User: The target is an FMN-binding domain-containing protein from Sphaerochaeta: MIILIIAGQITFKRVQRNLEGLKDLSVVTPPLSSIKDGTYEGGFAMFPVKVKVAATIKEGTISDLQLLEHRSGQGQPAEAILASVLTEQKLDVDTISGATYSSIVILKAIEDAMKKAQ

The starting nanobody is: QVQLQESGGGLEQAGDSLRLSCAASGLSLSFLTIGWFRQAPGKEREFVAYIRVRDGSTYYTNSVKGRFTISRDNAKNTVYLQMNSLKPEDTAVYYCARVVVYYDSPDNLSADYWGQGTQVTVSS

Folding the sequences together gives this model.
Amino acid sequence: MIILIIAGQITFKRVQRNLEGLKDLSVVTPPLSSIKDGTYEGGFAMFPVKVKVAATIKEGTISDLQLLEHRSGQGQPAEAILASVLTEQKLDVDTISGATYSSIVILKAIEDAMKKAQ
Amino acid sequence: QVQLQESGGGLEQAGDSLRLSCAASGLSLSFLTIGWFRQAPGKEREFVAYIRVRDGSTYYTNSVKGRFTISRDNAKNTVYLQMNSLKPEDTAVYYCARVVVYYDSPDNLSADYWGQGTQVTVSS
């Protein structure tokens, strides 16, 4: 009983710390013209969410995004943010209402893929 | 993780048509590329077609162009392979898989999360 309560408190504190850190995270769009054509994989995790993506760059644009893994509890609606990135051609897009946590993790995974291509 | 399940295989005569289904669970297909592959007895598994589900763009291996059509139904989270003008050479176990196409080239792809396969047999 006491061990389960302590483990639950540790998990809660970890999630709470991550929530507090959301406002300090930035997502930066690398200059698309600096990225060679190709398909690049990226990932990011912020407990309990984990994301892996593949981003395809063609002629200075993001031509495709694939969501290869999305481990989330209730963040599945955030997957719509991929469409926003494709439409707006930048990572500084509005997060999905009710799924800010997953939205940011997905955006950070795309950022990771693009940074690897520089 | 995505899980893929094929269905719709069967025994057909040459010239007949058959539609295969690849139903997905565990993840939406909307931002995936899904491919069909086939393996005839004693041969290596070979690529047939893929569809980029987001925008519906497709690519076909030469031996099936004009006869097979790959399509999607996002509401059902399912990809289809419509096989027309079947030939005995189309006899194989058909698999669907998640595909990543590198450098915009079908010669440079990877596939995973294979389904269990569905048998298609075409008699002359």
């Amino acid at each position: 009983m006491i061990i389960l309560i302590i483990a639950g408190q540790i998990t809660f504190k970890r999630v709470q710390r991550n929530l507090e850190g959301l406002k300090d995270l930035s997502v930066v769009t690398p200059p698309l013209s600096s990225i060679k054509d190709g398909t690049y994989e990226g990932g990011f995790a912020m407990f309990p969410v984990k994301v892996k993506v593949a981003a395809t760059i063609k002629e200075g644009t993001i031509s495709d995004l694939q969501l290869l893994e999305h481990r989330s509890g209730q963040g599945q609606p955030a997957e719509a943010i991929l469409a926003s990135v494709l439409t707006e051609q930048k990572l500084d897009v509005d997060t999905i209402s009710g799924a800010t946590y997953s939205s940011i993790v997905i955006l950070k995974a795309i950022e990771d893929a693009m940074k690897k291509a520089q | 993780q995505v899980q893929l399940q094929e269905s719709g295989g069967g025994l057909e005569q040459a010239g007949d048509s058959l539609r295969l289904s690849c139903a997905a669970s565990g993840l939406s297909l909307s931002f995936l590329t899904i491919g069909w592959f086939r393996q005839a007895p004693g041969k290596e598994r070979e690529f047939v077609a893929y569809i980029r589900v987001r925008d519906g763009s497709t690519y076909y291996t030469n031996s099936v162009k004009g006869r097979f059509t790959i399509s999607r139904d996002n509401a059902k989270n399912t990809v289809y392979l419509q096989m027309n003008s079947l030939k005995p050479e189309d006899t194989a176990v058909y698999y669907c898989a998640r595909v990543v196409v590198y450098y915009d080239s079908p010669d440079n792809l990877s596939a995973d999360y294979w389904g269990q396969g569905t048998q298609v047999t075409v008699s002359s």

Where do they meet?

Expert: The binder's CDR1 and CDR2 loops meet the target strand spanning Ser63 to Leu68 and a helical patch including Leu82, Ala83 and Leu86. CDR3 reaches target Leu68 and the strand bearing Gly38, Thr39 and Glu41. Numbering is sequential along each chain, not by an antibody scheme. All structures and outcomes here are computed, not measured.

User: The first round swaps binder serine 28 to tyrosine and arginine 54 to tyrosine. Ser28 grazes target Gln76 and Glu79. Arg54 hydrogen-bonds to target Ser63's backbone, salt-bridges Asp64 and rests on Leu86. Will this variant bind worse?

Expert: Yes, it is predicted to bind worse, so the start remains our reference, the best design so far. No reliable pose emerges. Losing the salt bridge may matter, but this round cannot separate the swaps.

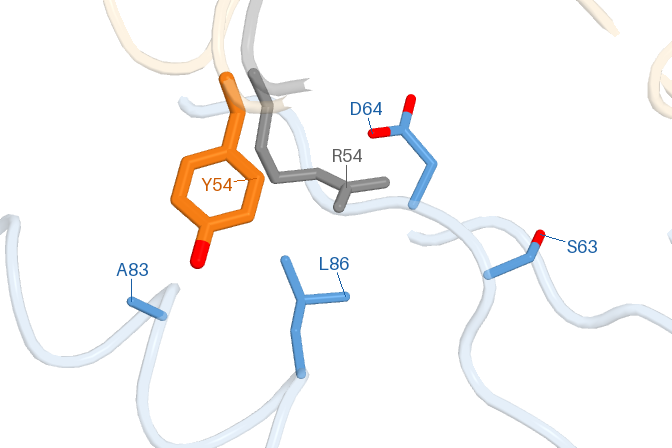
Arginine 54 to tyrosine near target Asp64 and Leu86, with the old side chain gray, the new orange and target residues blue. The close-ups each come from a single predicted structure, whose polar contacts are dashed; the text follows the consensus of the predictions, so the two can differ.

User: In CDR1, Phe31 lies against target Leu82 and Ala83 and pairs backbones with Leu67. After phenylalanine 31 to histidine, does the binder attach better?

Expert: No, it is expected to attach less well, and its placement is uncertain. The more polar ring probably suits that hydrophobic patch poorly.

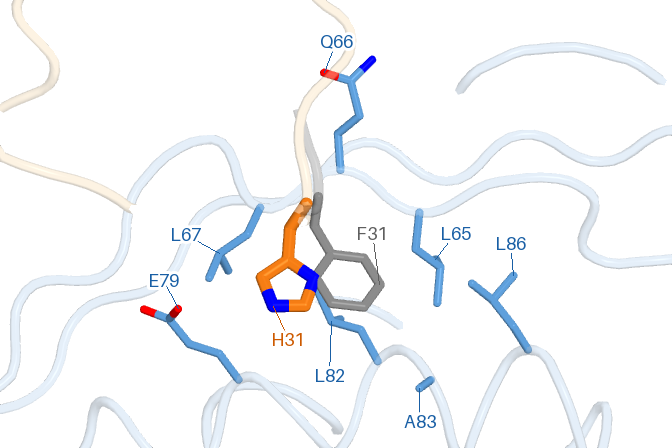
Phenylalanine 31 to histidine near target Leu67, Leu82 and Ala83.

User: Neighboring Leu32 just brushes target Gln66 and Leu67. Does leucine 32 to phenylalanine strengthen or weaken the complex?

Expert: It weakens the modelled complex. There is no dependable pose, though a bulky ring might crowd the loop.

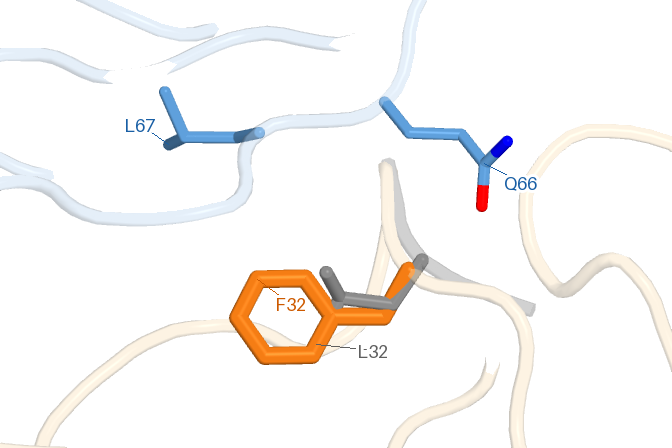
Leucine 32 to phenylalanine beside target Gln66 and Leu67.

User: CDR1's Leu27 skims target Leu67, His70 and Glu79, while CDR2's Arg54 holds Ser63, Asp64 and Leu86. How does leucine 27 to glutamate plus arginine 54 to valine compare with the reference?

Expert: Its predicted affinity falls far short, with no trustworthy pose. Valine cannot form the salt bridge, and glutamate may repel target Glu79; either could contribute.

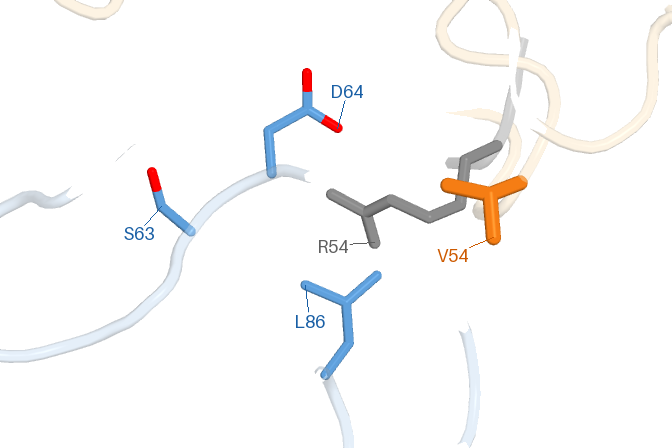
Arginine 54 to valine near target Ser63, Asp64 and Leu86.

User: CDR2's Arg52 leans on target Asp64. Is arginine 52 to lysine neutral for binding?

Expert: No, it is computed to be detrimental, and the pose is unsettled. Lysine keeps the charge, so arginine's reach or flat guanidinium group may matter.

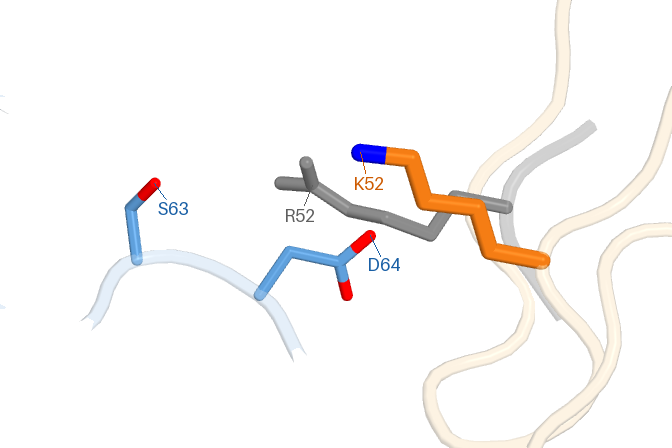
Arginine 52 to lysine beside target Ser63 and Asp64.

User: Back to binder Leu32, lightly touching target Gln66 and Leu67: will leucine 32 to serine make binding worse?

Expert: No, predicted binding is better, and this becomes the reference. Serine brushes the same residues, while binder Thr33 loses its backbone hydrogen bond to target Gln66. The contacts don't explain the gain.

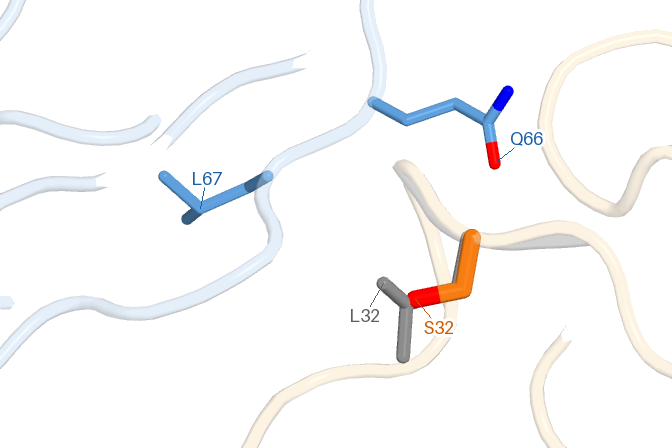
Leucine 32 to serine beside target Gln66 and Leu67.

User: CDR3's Tyr103 rests on target Gly38. After tyrosine 103 to aspartate, does the binder attach better?

Expert: Yes, it is predicted to attach better, so Asp103 joins Ser32 in the reference. The aspartate makes no lasting target contact, but binder Thr33 regains its bond to target Gln66, suggesting an indirect benefit.

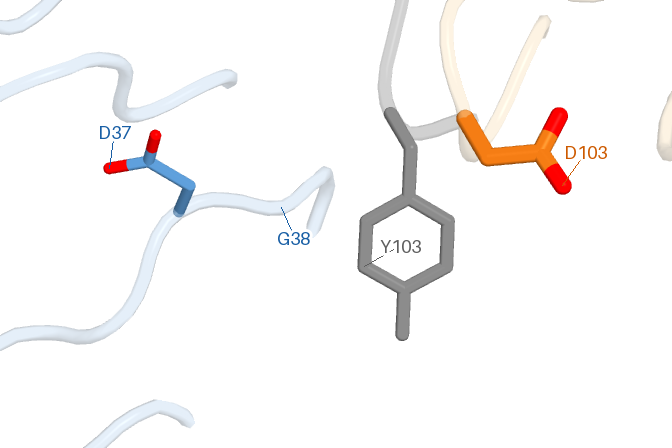
Tyrosine 103 to aspartate near target Asp37 and Gly38.

User: Does binder phenylalanine 31 to serine, at the contact with target Leu67, Leu82 and Ala83, strengthen or weaken the complex?

Expert: It greatly weakens the predicted complex, leaving no convincing pose. Serine could still pair backbones, so, as with histidine, lost hydrophobic packing is the likely cause.

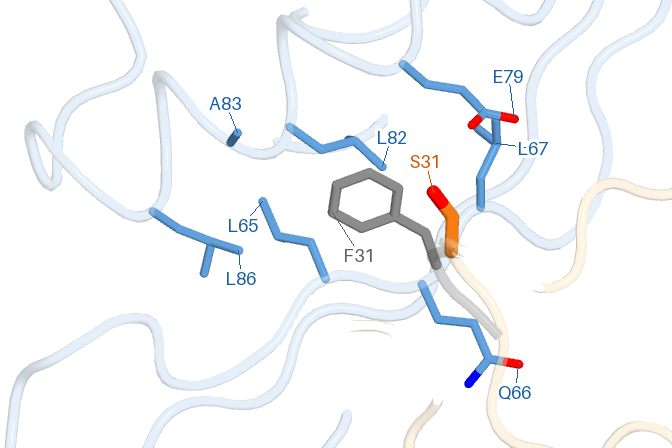
Phenylalanine 31 to serine near target Leu67, Leu82 and Ala83.

User: Binder Ser32 grazes target Gln66 and Leu67. How does reverting serine 32 to leucine compare with the reference?

Expert: It falls short in computed affinity, although leucine also brushes target Leu68 and binder Val99 gains a backbone hydrogen bond to target Gln66. Serine beating leucine, and leucine beating phenylalanine, suggests this position prefers something small or polar.

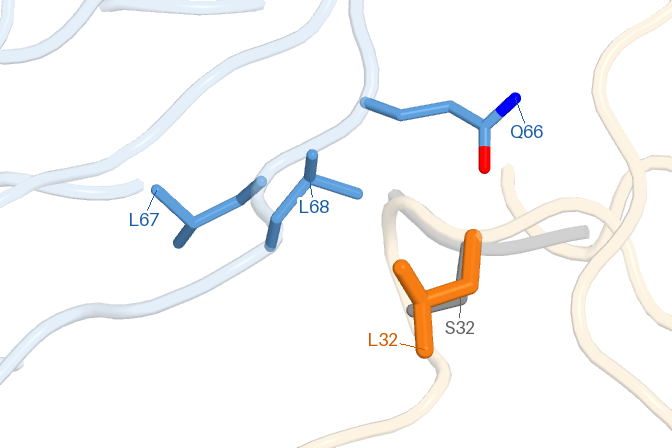
Serine 32 to leucine beside target Gln66, Leu67 and Leu68.

User: Binder Leu27 now skims only target Leu67. Is leucine 27 to tyrosine neutral?

Expert: Yes, it is predicted to be about neutral, and the reference stands. Tyrosine hydrogen-bonds to target Leu67's backbone, but that may merely replace bonds to water.

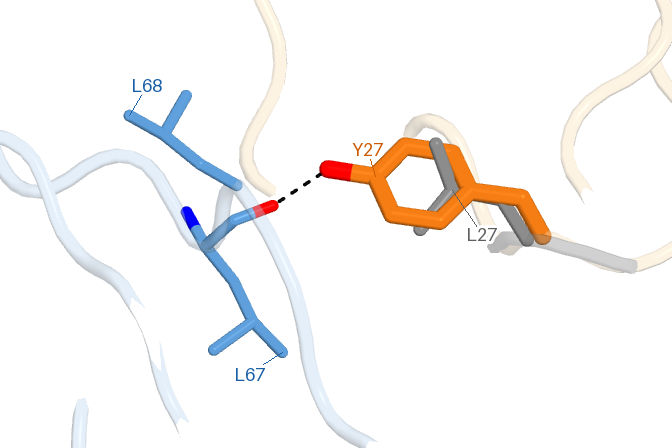
Leucine 27 to tyrosine near target Leu67 and Leu68.

User: In CDR3, Val101's backbone hydrogen-bonds to target Thr39, and Tyr113 just reaches target Leu68. Will valine 101 to tyrosine with tyrosine 113 to phenylalanine bind worse?

Expert: Yes, far worse by prediction, with no reliable placement. Extra bulk at 101 might displace the loop, but the hydroxyl lost at 113 could also matter.

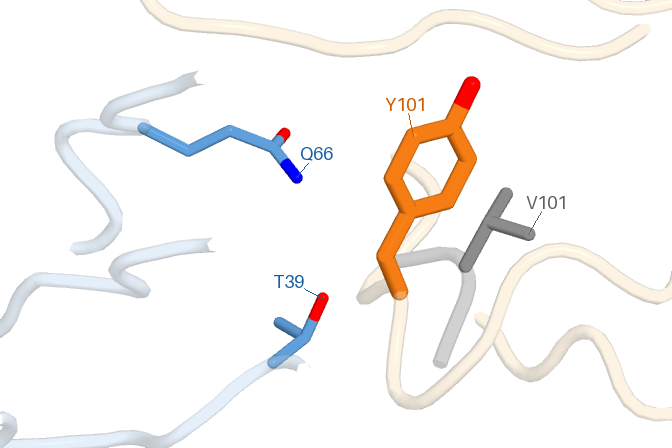
Valine 101 to tyrosine, laid onto the earlier design's pose, near target Thr39 and Gln66.

User: Binder Ser28 has a glancing contact with target Glu79. After serine 28 to arginine, does the binder attach better?

Expert: No, it is expected to attach about as before, so the swap is not kept. Arginine also only grazes Glu79, forming no salt bridge despite their opposite charges.

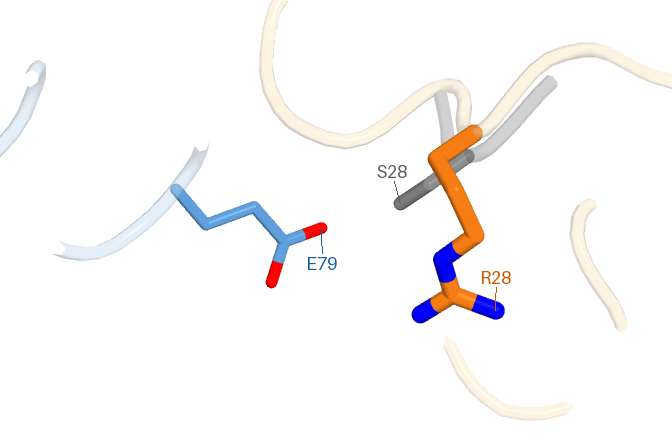
Serine 28 to arginine near target Glu79.

User: In CDR3, Val100 sits against target Leu68, while Leu109 has no stable target contact. Do valine 100 to isoleucine and leucine 109 to tyrosine together strengthen or weaken the complex?

Expert: They strengthen the modelled complex, and both enter the reference. Ile100 still meets target Leu68, and Tyr109 makes no consistent contact. Binder Val101's backbone gains a hydrogen bond to target Gln66, and binder Asp103 gains hydrogen bonds with target Thr39 involving each residue's backbone.

Meanwhile, binder Thr33 and Tyr102 lose hydrogen bonds to target Gln66 and Glu41 respectively, and binder Asp104 loses a salt bridge to target Lys58. CDR3 seems to settle differently, though neither swap can be credited alone.

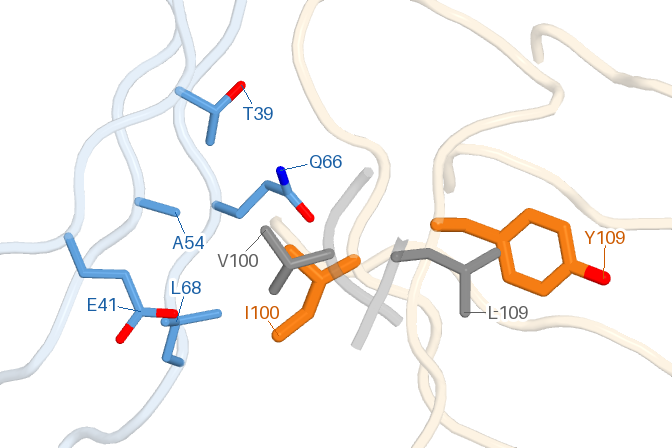
Valine 100 to isoleucine and leucine 109 to tyrosine, with target Thr39, Gln66 and Leu68.

User: Binder Tyr102 presses against target Thr39. Is tyrosine 102 to glycine neutral?

Expert: No, it is predicted to be highly detrimental. Glycine hardly reaches Thr39, and binder Val101 and Asp104 lose hydrogen bonds to target Gln66 and Ser63 respectively. The ring probably both supplies packing and braces the loop, which glycine leaves more flexible.

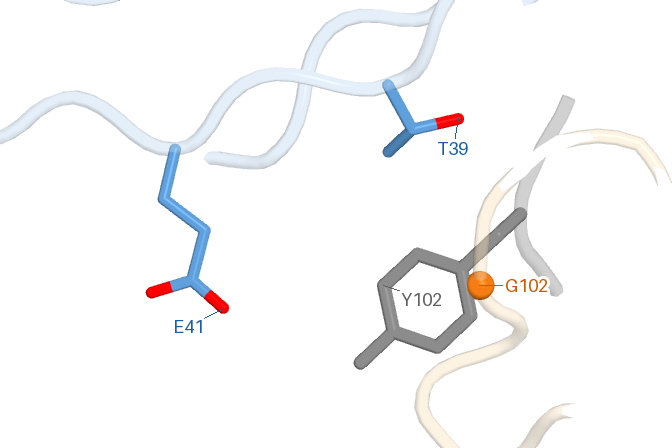
Tyrosine 102 to glycine near target Thr39 and Glu41.

User: Binder Arg54 still salt-bridges target Asp64 and rests on Leu86. How does arginine 54 to tyrosine alone compare with the reference?

Expert: It falls short in predicted affinity. Tyrosine lies against target Ala83 and Leu86 but forfeits the salt bridge. CDR3 also trades its newer bonds to target Gln66 and Thr39 for earlier links to Thr39, Glu41 and Lys58. Added packing apparently cannot replace the charge pair.

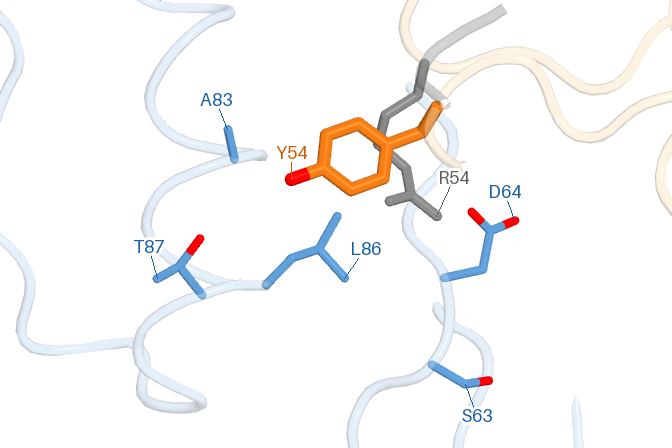
Arginine 54 to tyrosine near target Asp64, Ala83 and Leu86.

User: Which design comes out best?

Expert: The one carrying Ser32, Ile100, Asp103 and Tyr109. It is predicted to bind far better than the start, with moderate confidence in its interface.

Its sequence is: QVQLQESGGGLEQAGDSLRLSCAASGLSLSFSTIGWFRQAPGKEREFVAYIRVRDGSTYYTNSVKGRFTISRDNAKNTVYLQMNSLKPEDTAVYYCARVIVYDDSPDNYSADYWGQGTQVTVSS

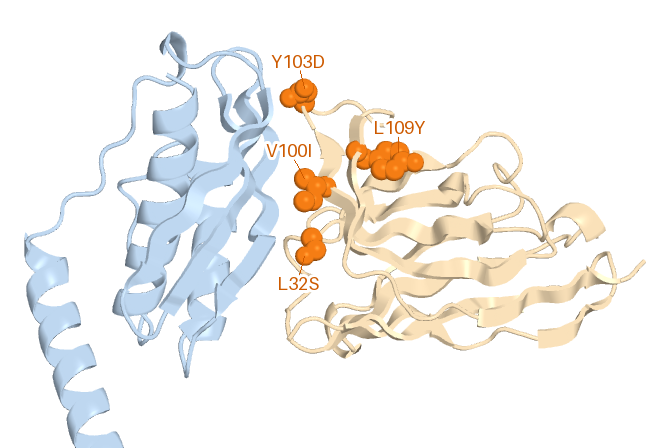
The final complex, with the target pale blue, the binder pale orange and side chains differing from the start as orange spheres.

User: What does this target want from a binder?

Expert: The predictions favor a hydrophobic ring at binder position 31 against target Leu82 and Ala83, and arginines at 52 and 54 beside target Asp64. In CDR3, they favor tyrosine at 102 on target Thr39. Binder Arg98 and Ile100 cover target Leu68, while binder Val101, Asp103 and Asp104 hydrogen-bond to the strands, though those contacts' separate contributions are unknown.

They also favor small, polar serine at 32 and aspartate over tyrosine at 103, while tyrosine at 27 and arginine at 28 are merely tolerated. They argue against bulk at 32, smaller polar residues at 31, glycine at 102, pairing Tyr101 with Phe113, and replacing either arginine beside target Asp64.